Side-chain changes in a minibinder against a Sphingobium McjB domain protein

The target is the microcin J25-processing protein McjB C-terminal domain-containing protein from Sphingobium.

Target sequence: MGFVLADGLSYGVGANQAIFLAIASDRYFCLSPKLNEAFLALAQGQNIDQHHIKSLIADRIICDAVGDNDIRAVRVPVAERSLATRAARYTRAVRSPVALFDRVYVKRVLAKKGLPRLLTQDLSNLLYERSERGADDIAQIVEAVHAAGRIFGAKDQCLSQSLLIRRQMQRCGYGAALVFGVRLLPFQAHCWLQRGVTVLDDHHEHVAQFTPVFAS

Starting minibinder, 66 residues: SAEQINAALAELAEAFGNDGDGMVELRIPTDPEMPIDENTTYVDLIVEAGDGRLVRQRIYARRRPR

Predicted complex (target, then binder):
């Protein structure tokens, strides 16, 4: 008898607390102290009280599975550097018809709670890529999107801005993982684009405050 | 800090009764507040923000419906 994480959940661990994201509903939650301790022990392969197993199943945190337990936190490399922004002072793309279309498209998809449509399923090459391929192009895209965000009043947002950057990168043949992280006190959720240990659209010192809980 | 989170979770567990097991919803301050019903309660924490201001953080606990 074994257990797996329930479909549509992802989690990270910070300060011995599992922090979950229910991806489709955009809900963040954690478990009460005893249940959290039991969950972490189960994820480490330890036996736990049947009462806690029943609670975890009833709350839809875990499911029965054939074989051994397979409950793993999201694996995101520790951010160690930020993309250099000095080469990114190029704003021509801000006003292109394609860039404006992409901004509207991302906003409309997010307004209709269509985030899953914008997520990727294959992260391994993105999170462990060490190539500097396209660094100058990506830096220009990031600066252009951030500059447009200042003009259009898009204080909304790490998510829409990161998704727009990623979409524009994809048009150029580049990829990056979208990472969601949290800080518990005060609670704050944040997202950013990462390639290996390099943060593309934020400072690595800033993202270090957050515990990754999901990557797409 | 982990100590503040654990204290808040313990307070919520006590509010739900003896089991102390449950899920704690984490909401950013600008999110709409959760409706309160027989399966949902909350505790308010006073937390120091990065700029030194004290802010209220509401933490909701939900138990399984019967």
């Amino acid at each position: 008898m074994g257990f797996v994480l329930a479909d549509g959940l992802s989690y990270g661990v910070g300060a011995n607390q599992a922090i979950f994201l229910a991806i489709a509903s955009d809900r963040y939650f954690c478990l009460s102290p005893k249940l959290n301790e039991a969950f972490l022990a189960l994820a480490q392969g330890q036996n736990i009280d049947q009462h806690h197993i029943k609670s975890l199943i009833a709350d839809r945190i875990i499911c029965d599975a054939v074989g051994d337990n397979d409950i793993r936190a999201v694996r995101v490399p520790v951010a160690e550097r930020s993309l250099a922004t000095r080469a990114a002072r190029y704003t021509r793309a801000v006003r292109s018809p394609v860039a404006l279309f992409d901004r509207v498209y991302v906003k409309r998809v997010l307004a209709k709670k269509g985030l899953p449509r914008l997520l990727t399923q294959d992260l391994s090459n993105l999170l462990y890529e060490r190539s500097e391929r396209g660094a100058d192009d990506i830096a220009q895209i990031v600066e252009a999107v951030h500059a447009a965000g200042r003009i259009f009043g898009a204080k909304d947002q790490c998510l829409s801005q990161s998704l727009l950057i990623r979409r524009q990168m994809q048009r150029c043949g580049y990829g990056a993982a979208l990472v969601f992280g949290v800080r518990l006190l005060p609670f704050q959720a944040h997202c950013w684009l990462q390639r290996g240990v390099t943060v593309l659209d934020d400072h690595h010192e800033h993202v270090a405050q957050f515990t990754p809980v999901f990557a797409s | 800090s982990a100590e503040q989170i654990n204290a808040a979770l313990a307070e919520l567990a006590e509010a739900f009764g003896n089991d102390g097991d449950g899920m704690v919803e984490l909401r950013i301050p600008t999110d709409p507040e959760m409706p309160i019903d027989e399966n949902t309660t909350y505790v308010d924490l006073i937390v120091e923000a990065g700029d030194g201001r004290l802010v209220r953080q509401r933490i909701y606990a939900r138990r399984r419906p019967r």

Every structure and outcome here reflects how a prediction model sees the interface, and none is a laboratory measurement.

Trial 1. The Val47→Met variant is likely to bind the target less avidly than the parent, meaning the best design so far, here the starting sequence. Val47, on the binder's second strand, rests against Leu185 and Pro186 in a target loop. The variant cannot be placed on the target with confidence, so its contacts are unknown. Both side chains are hydrophobic, which suggests a problem of shape: long, flexible methionine may not fit where compact valine does. Valine stays.

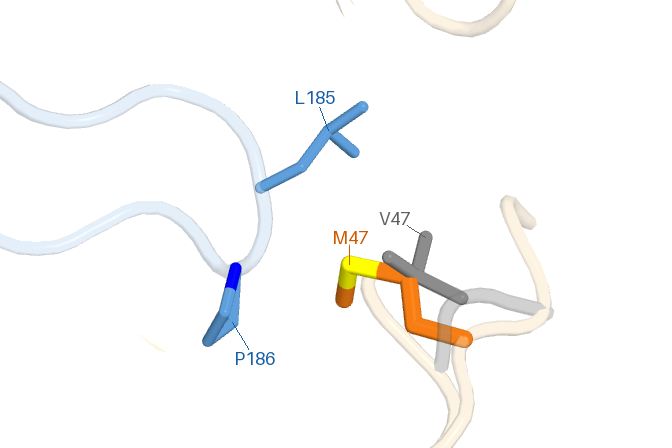
Val47→Met, with the old side chain in gray, the new one in orange and target Leu185 and Pro186 in blue. Dashes in these pictures mark polar contacts in a single prediction; some don't hold up in repeat predictions, and the text doesn't count them.

Trial 2. Ile5→Ser yields a binder that is predicted to grip the target far less firmly than the parent. Ile5, on the binder's first helix, lies against target Leu184 and Leu185, and with serine no reliable complex emerges. A small polar side chain presumably leaves these leucines uncovered, giving up the benefit of burying them away from water. The mutation is dropped.

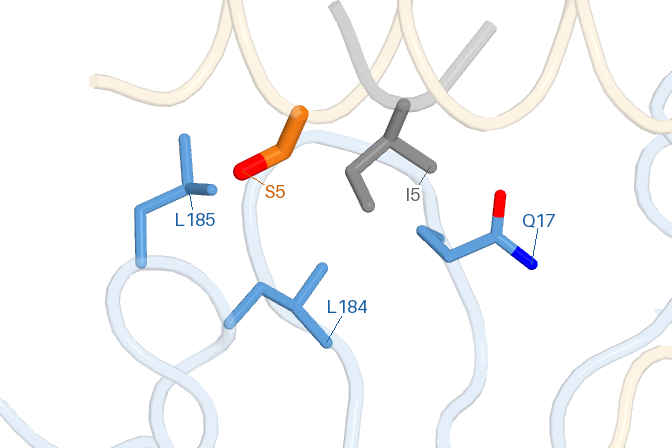
Ile5→Ser, shown with target Gln17, Leu184 and Leu185.

Trial 3. The Gly20→Met variant is expected to bind about as strongly as the parent. Gly20, in a binder loop, hydrogen-bonds through its backbone to target Ser32, whereas methionine simply leans on that serine. Elsewhere, binder Leu45 and Arg64 gain packing against target Leu185 and Asp59 respectively, while binder Gln57 lets go of target Leu184 and Pro186. The gains and losses may cancel, and the parent is unchanged.

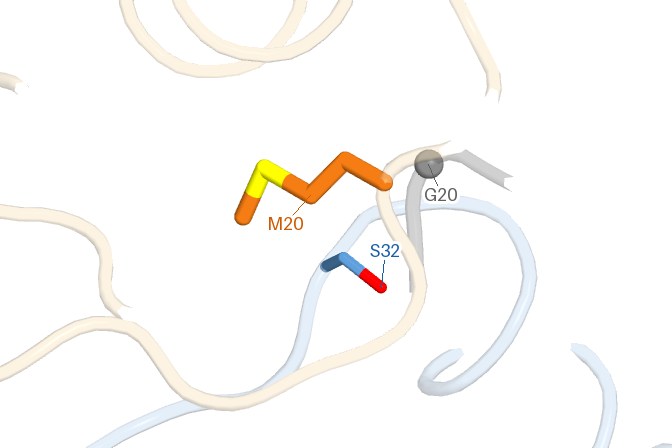
Gly20→Met beside target Ser32.

Trial 4. The binder is changed by Glu25→Ser, and the predicted result is impaired binding. Glu25, on the first strand, forms a salt bridge with target Arg27. The serine variant has no trustworthy docked structure, but a short, neutral side chain cannot supply that charge pairing. Binder Arg62 also lies near target Arg27, so the glutamate may additionally ease repulsion between the arginines. Glu25 is retained.

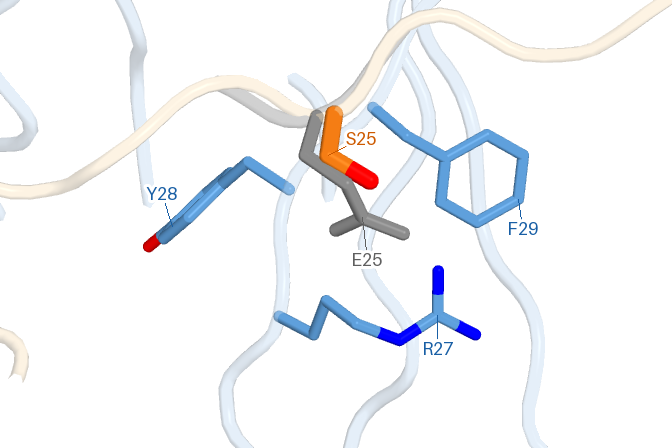
Glu25→Ser, shown with target Arg27, Tyr28 and Phe29.

Trial 5. Taken on its own, Ala2→Ile appears binding-neutral in the prediction. Ala2, near the start of the binder's helix, only grazes target Ala15. Isoleucine makes fuller contact there, but binder Ile5 loses touch with target Leu184. One hydrophobic contact seems to be traded for another, and alanine stays.

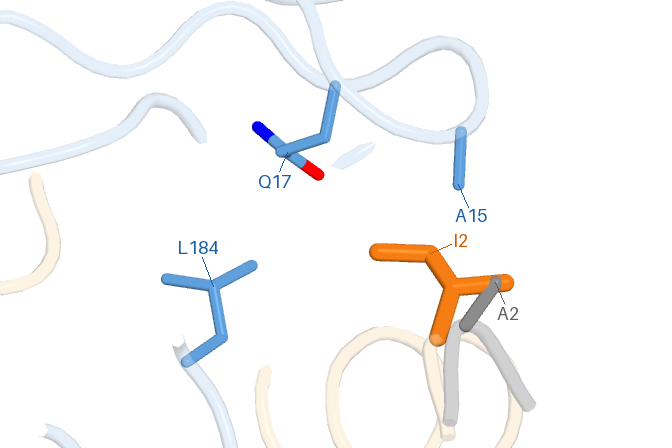
Ala2→Ile, with target Ala15, Gln17 and Leu184.

Trial 6. With Gln4→Val/Leu26→Glu, the binder is predicted to bind more weakly than the parent. Gln4, on the helix, touches target Leu185. Leu26, on the first strand, pairs its backbone with target Tyr28 and nestles among target Tyr28, Phe29, Leu184 and Phe187. The model finds no convincing placement for the double mutant. Putting a carboxylate in such nonpolar surroundings is a plausible cost, although the trial cannot separate the two mutations. Neither is kept.

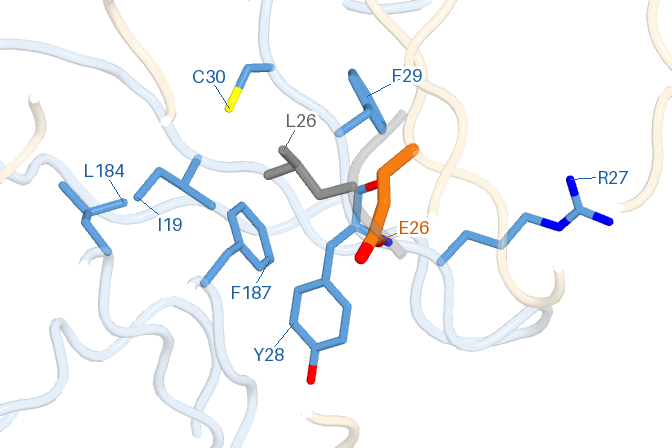
Leu26→Glu, with target residues including Tyr28, Phe29, Leu184 and Phe187.

Trial 7. The Leu9→Ile variant is predicted to bind the target about as well as the parent. Either isomer at this helix position meets target Pro33, and binder Arg64 adds packing against target Asp59. The contact with the proline ring apparently tolerates a change in side-chain branching. Leucine remains.

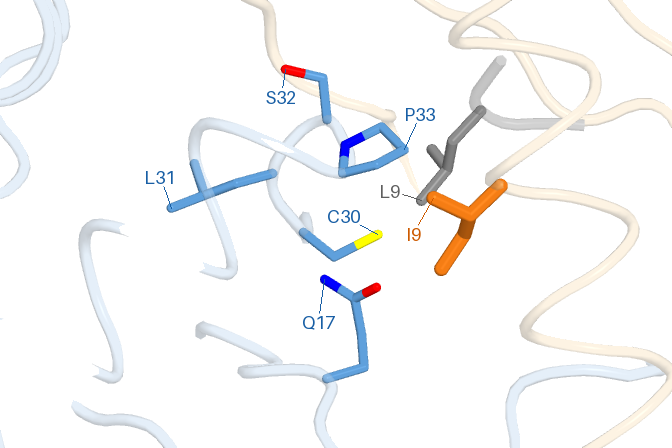
Leu9→Ile, with target Gln17 and the stretch from Cys30 to Pro33.

Trial 8. Arg27→Val yields a binder that, as modelled, grips the target about as firmly as the parent. This Arg27 is the binder's own, in a loop, and like the valine replacing it, it only brushes target Phe187. Contacts shuffle elsewhere: binder Leu9 moves from target Pro33 to Gln17, binder Ala10 and Leu45 gain packing, and binder Val24 and Leu26 lose some. The side chain at binder position 27 seems to contribute little, and the mutation is not carried forward.

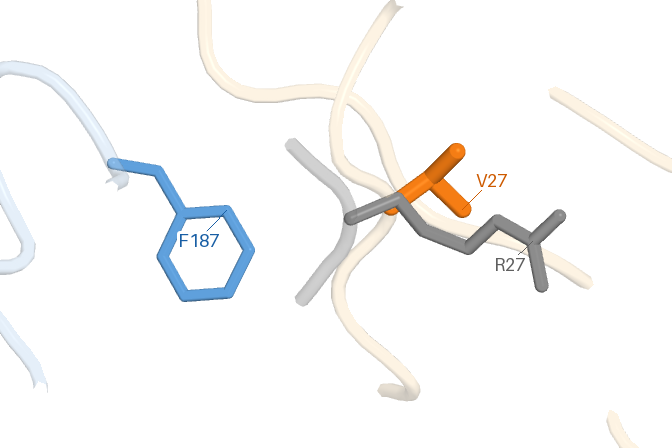
Binder Arg27→Val beside target Phe187.

Trial 9. The Met23→Asn variant probably binds less strongly than the parent, according to the prediction. Met23, on the first strand, lies against the ring of target Phe29. How the variant would sit is uncertain, but a shorter, polar amide is likely a poor substitute for methionine's pliable thioether against an aromatic surface. Methionine stays.

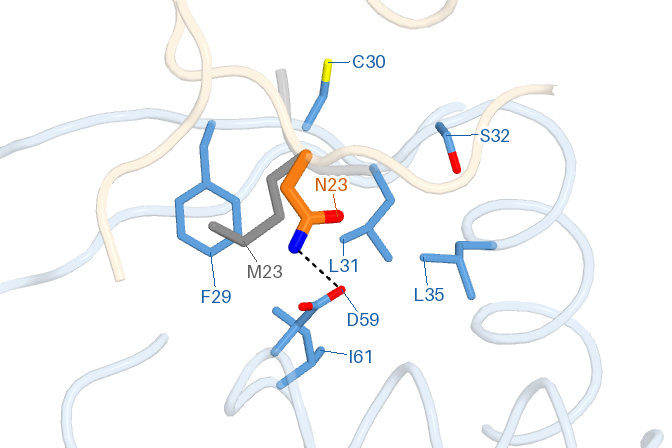
Met23→Asn, with target residues including Phe29, Asp59 and Ile61.

Trial 10. The binder is changed by Ile28→Glu, and the predicted result is enhanced binding. Ile28, in the loop after the first strand, contacts target Phe187. Glutamate preserves that contact, extends to target Gln188 and hydrogen-bonds to the backbone of target Ala189. Its methylene groups can presumably do the packing while its carboxylate accepts a bond that isoleucine cannot. The gain comes even though binder Gln57 loses its bond to target Leu184 and its packing with Pro186 and Phe187. This variant becomes the parent.

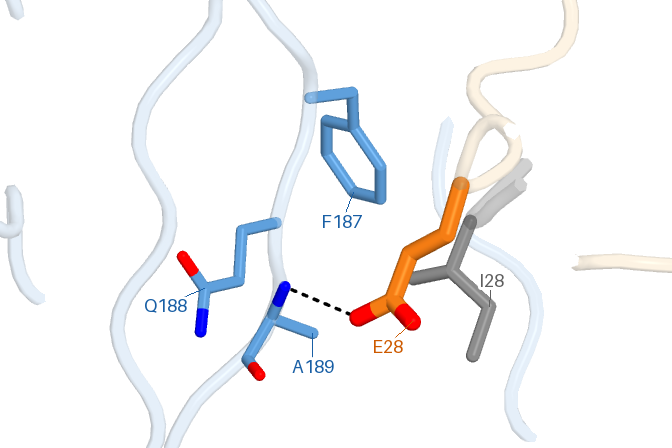
Ile28→Glu, shown with target Phe187, Gln188 and Ala189.

Trial 11. Taken on its own in the new parent, Leu9→Ile appears neutral for predicted binding. Leu9 now touches target Ser32 as well as Pro33, and isoleucine does the same. The agreement with trial 7 strengthens the inference that either aliphatic shape serves here. The parent keeps leucine.

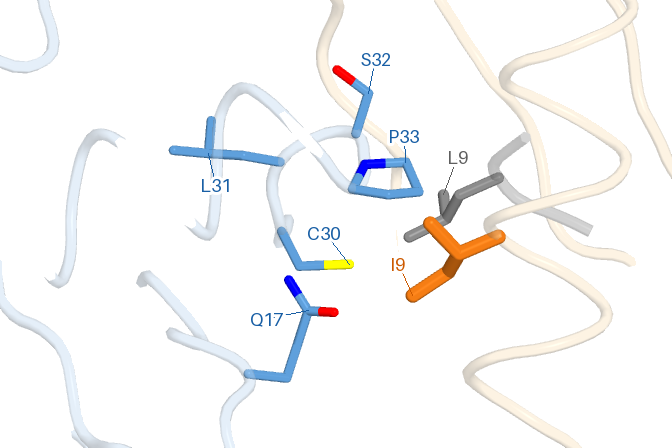
Leu9→Ile, with target residues including Ser32 and Pro33.

Trial 12. With Ala10→Gln, the binder is computed to bind about as strongly as the parent. Both residues at this helix position make only glancing contact with target Pro33, so the longer amide apparently finds no partner. Binder Gln57 regains packing with target Phe187, while binder Gln4 and Asp21 lose packing with target Leu185 and Ser55 respectively. Alanine stays.

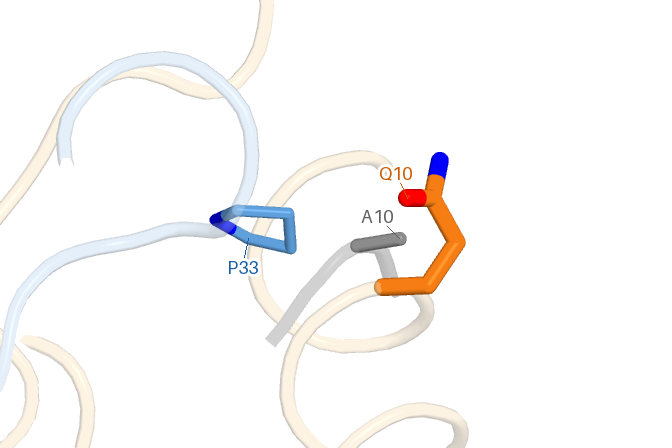
Ala10→Gln beside target Pro33.

Trial 13. The Asp21→Glu/Arg64→Asp variant is expected to bind the target less avidly than the parent. Both positions lie in binder loops. Asp21 touches target Leu35 and Ser55 and hydrogen-bonds to His51 and Ser55; glutamate keeps those bonds and adds target His52, but loses the packing. Arg64 lies along target Ala58 and Asp59, forming a salt bridge with the latter, whereas aspartate merely skims target Arg60. Reversing the charge near an acidic target residue is a likely penalty, though neither mutation is tested alone. Both are dropped.

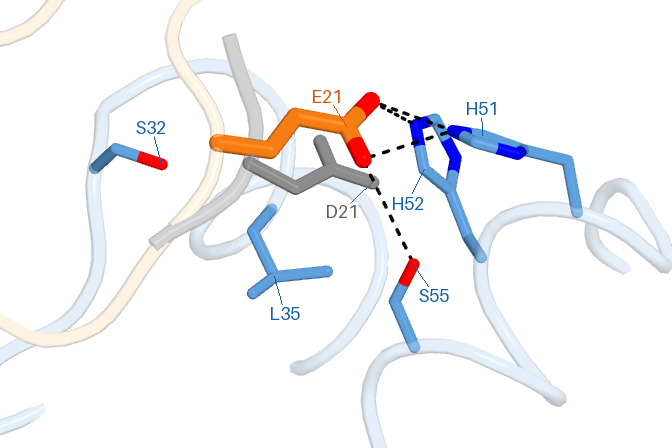
Asp21→Glu, with target Ser32, Leu35, His51, His52 and Ser55.

Trial 14. Leu26→Ile yields a binder that is predicted to grip the target far less firmly than the parent. The backbone bond to target Tyr28 survives, but the side chain loses target Tyr28, Phe29 and Cys30, retaining only Phe187. Among other shifts, neighboring binder Val24 also loses its packing against target Cys30. Isoleucine branches closer to the backbone and probably cannot fill the space that leucine reaches. The same swap is neutral at binder position 9, so whether a mutation is conservative depends on its site. Leu26 is retained.

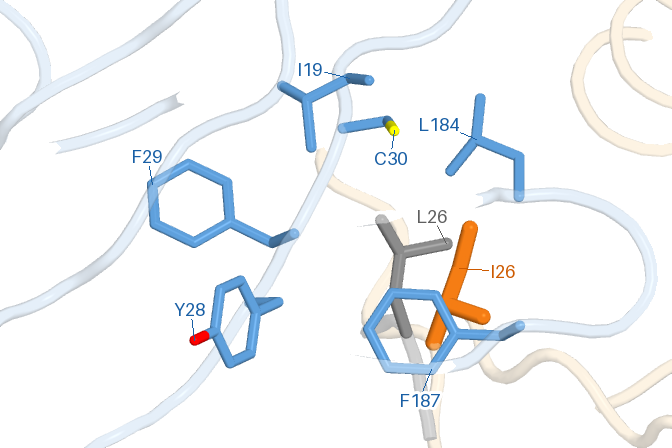
Leu26→Ile, with target Ile19, Tyr28, Phe29, Cys30, Leu184 and Phe187.

Trial 15. The Asn18→Asp/Gly22→Trp variant is predicted to bind far more strongly than the parent. Asn18, in a binder loop, has no consistent partner, while aspartate there forms a backbone-to-backbone hydrogen bond with target Lys34. On the first strand, tryptophan keeps glycine's backbone pairing with target Ser32 and adds packing against Ser32 and Pro33. Binder Leu45 gains contact with target Leu185 as binder Gln4 loses it, and binder Asp21 releases target Leu35 and His51. The broad indole plausibly covers surface that glycine leaves bare, and the loop may be better anchored, but the credit belongs to the pair. Both mutations enter the parent.

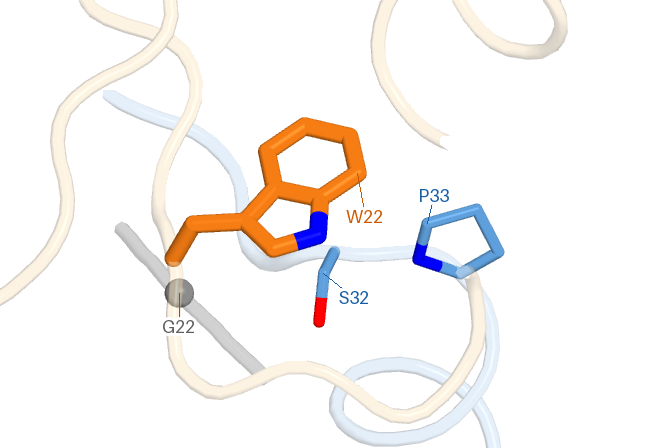
Gly22→Trp, shown with target Ser32 and Pro33.

Trial 16. The binder is changed by Ile5→Trp, and what follows in the prediction is stronger binding. Tryptophan retains isoleucine's contacts with target Leu184 and Leu185, reaches target Cys30 and Gln17, and hydrogen-bonds to that glutamine. Binder Asp18 also gains a salt bridge with target Lys34. Together with the serine of trial 2, this suggests that the site rewards nonpolar bulk, with the indole NH offering a polar link as well. The mutation is kept.

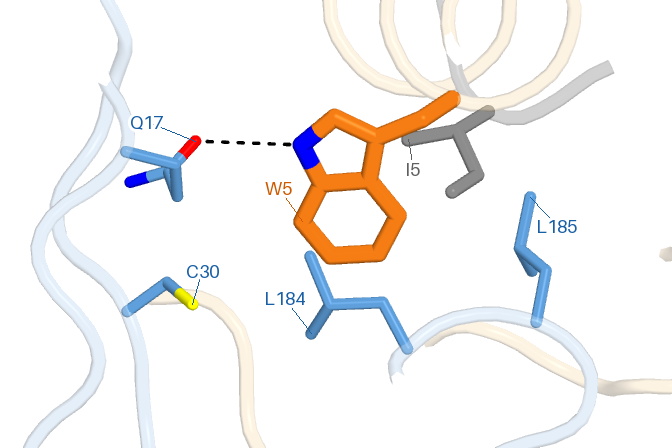
Ile5→Trp, shown with target Gln17, Cys30, Leu184 and Leu185.

The best design overall is that of trial 16, which carries Ile5→Trp/Asn18→Asp/Gly22→Trp/Ile28→Glu. It is predicted to bind far better than the starting sequence, and its interface is modelled with confidence.

Final sequence: SAEQWNAALAELAEAFGDDGDWMVELREPTDPEMPIDENTTYVDLIVEAGDGRLVRQRIYARRRPR

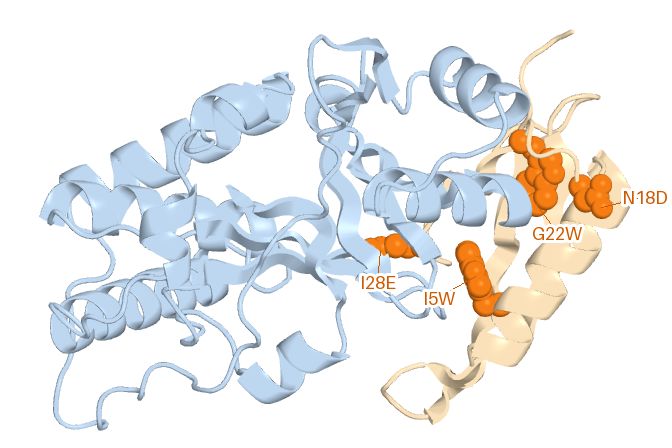
The whole final complex, with the target in pale blue, the binder in pale orange and the side chains that differ from the start as orange spheres.

Against this target, the predictions favor a binder strand whose residues 22, 24 and 26 pair through the backbone with target Ser32, Cys30 and Tyr28. Along that strand they favor methionine at 23 against target Phe29, glutamate at 25 opposite target Arg27, and leucine at 26 among the target's nonpolar side chains. Tryptophan at 22 and aspartate at 18 are favored as a pair, engaging the target from Ser32 to Lys34.

Along the target stretch from Leu184 to Ala189, the preferred binder has a large hydrophobic residue at 5, best of those tried being tryptophan, a compact valine at 47, and a glutamate at 28 that can reach the target backbone. Arginine at 64 is probably worth keeping beside target Asp59, although the evidence comes from a double mutant. Binder positions 2, 9, 10, 20 and 27 tolerate the substitutions tried without benefiting from them.

The predictions argue most strongly against serine at binder position 5 and isoleucine at 26. They also disfavor short polar residues at 23 and 25 and methionine at 47, and, less certainly, negative charge at 26 or 64.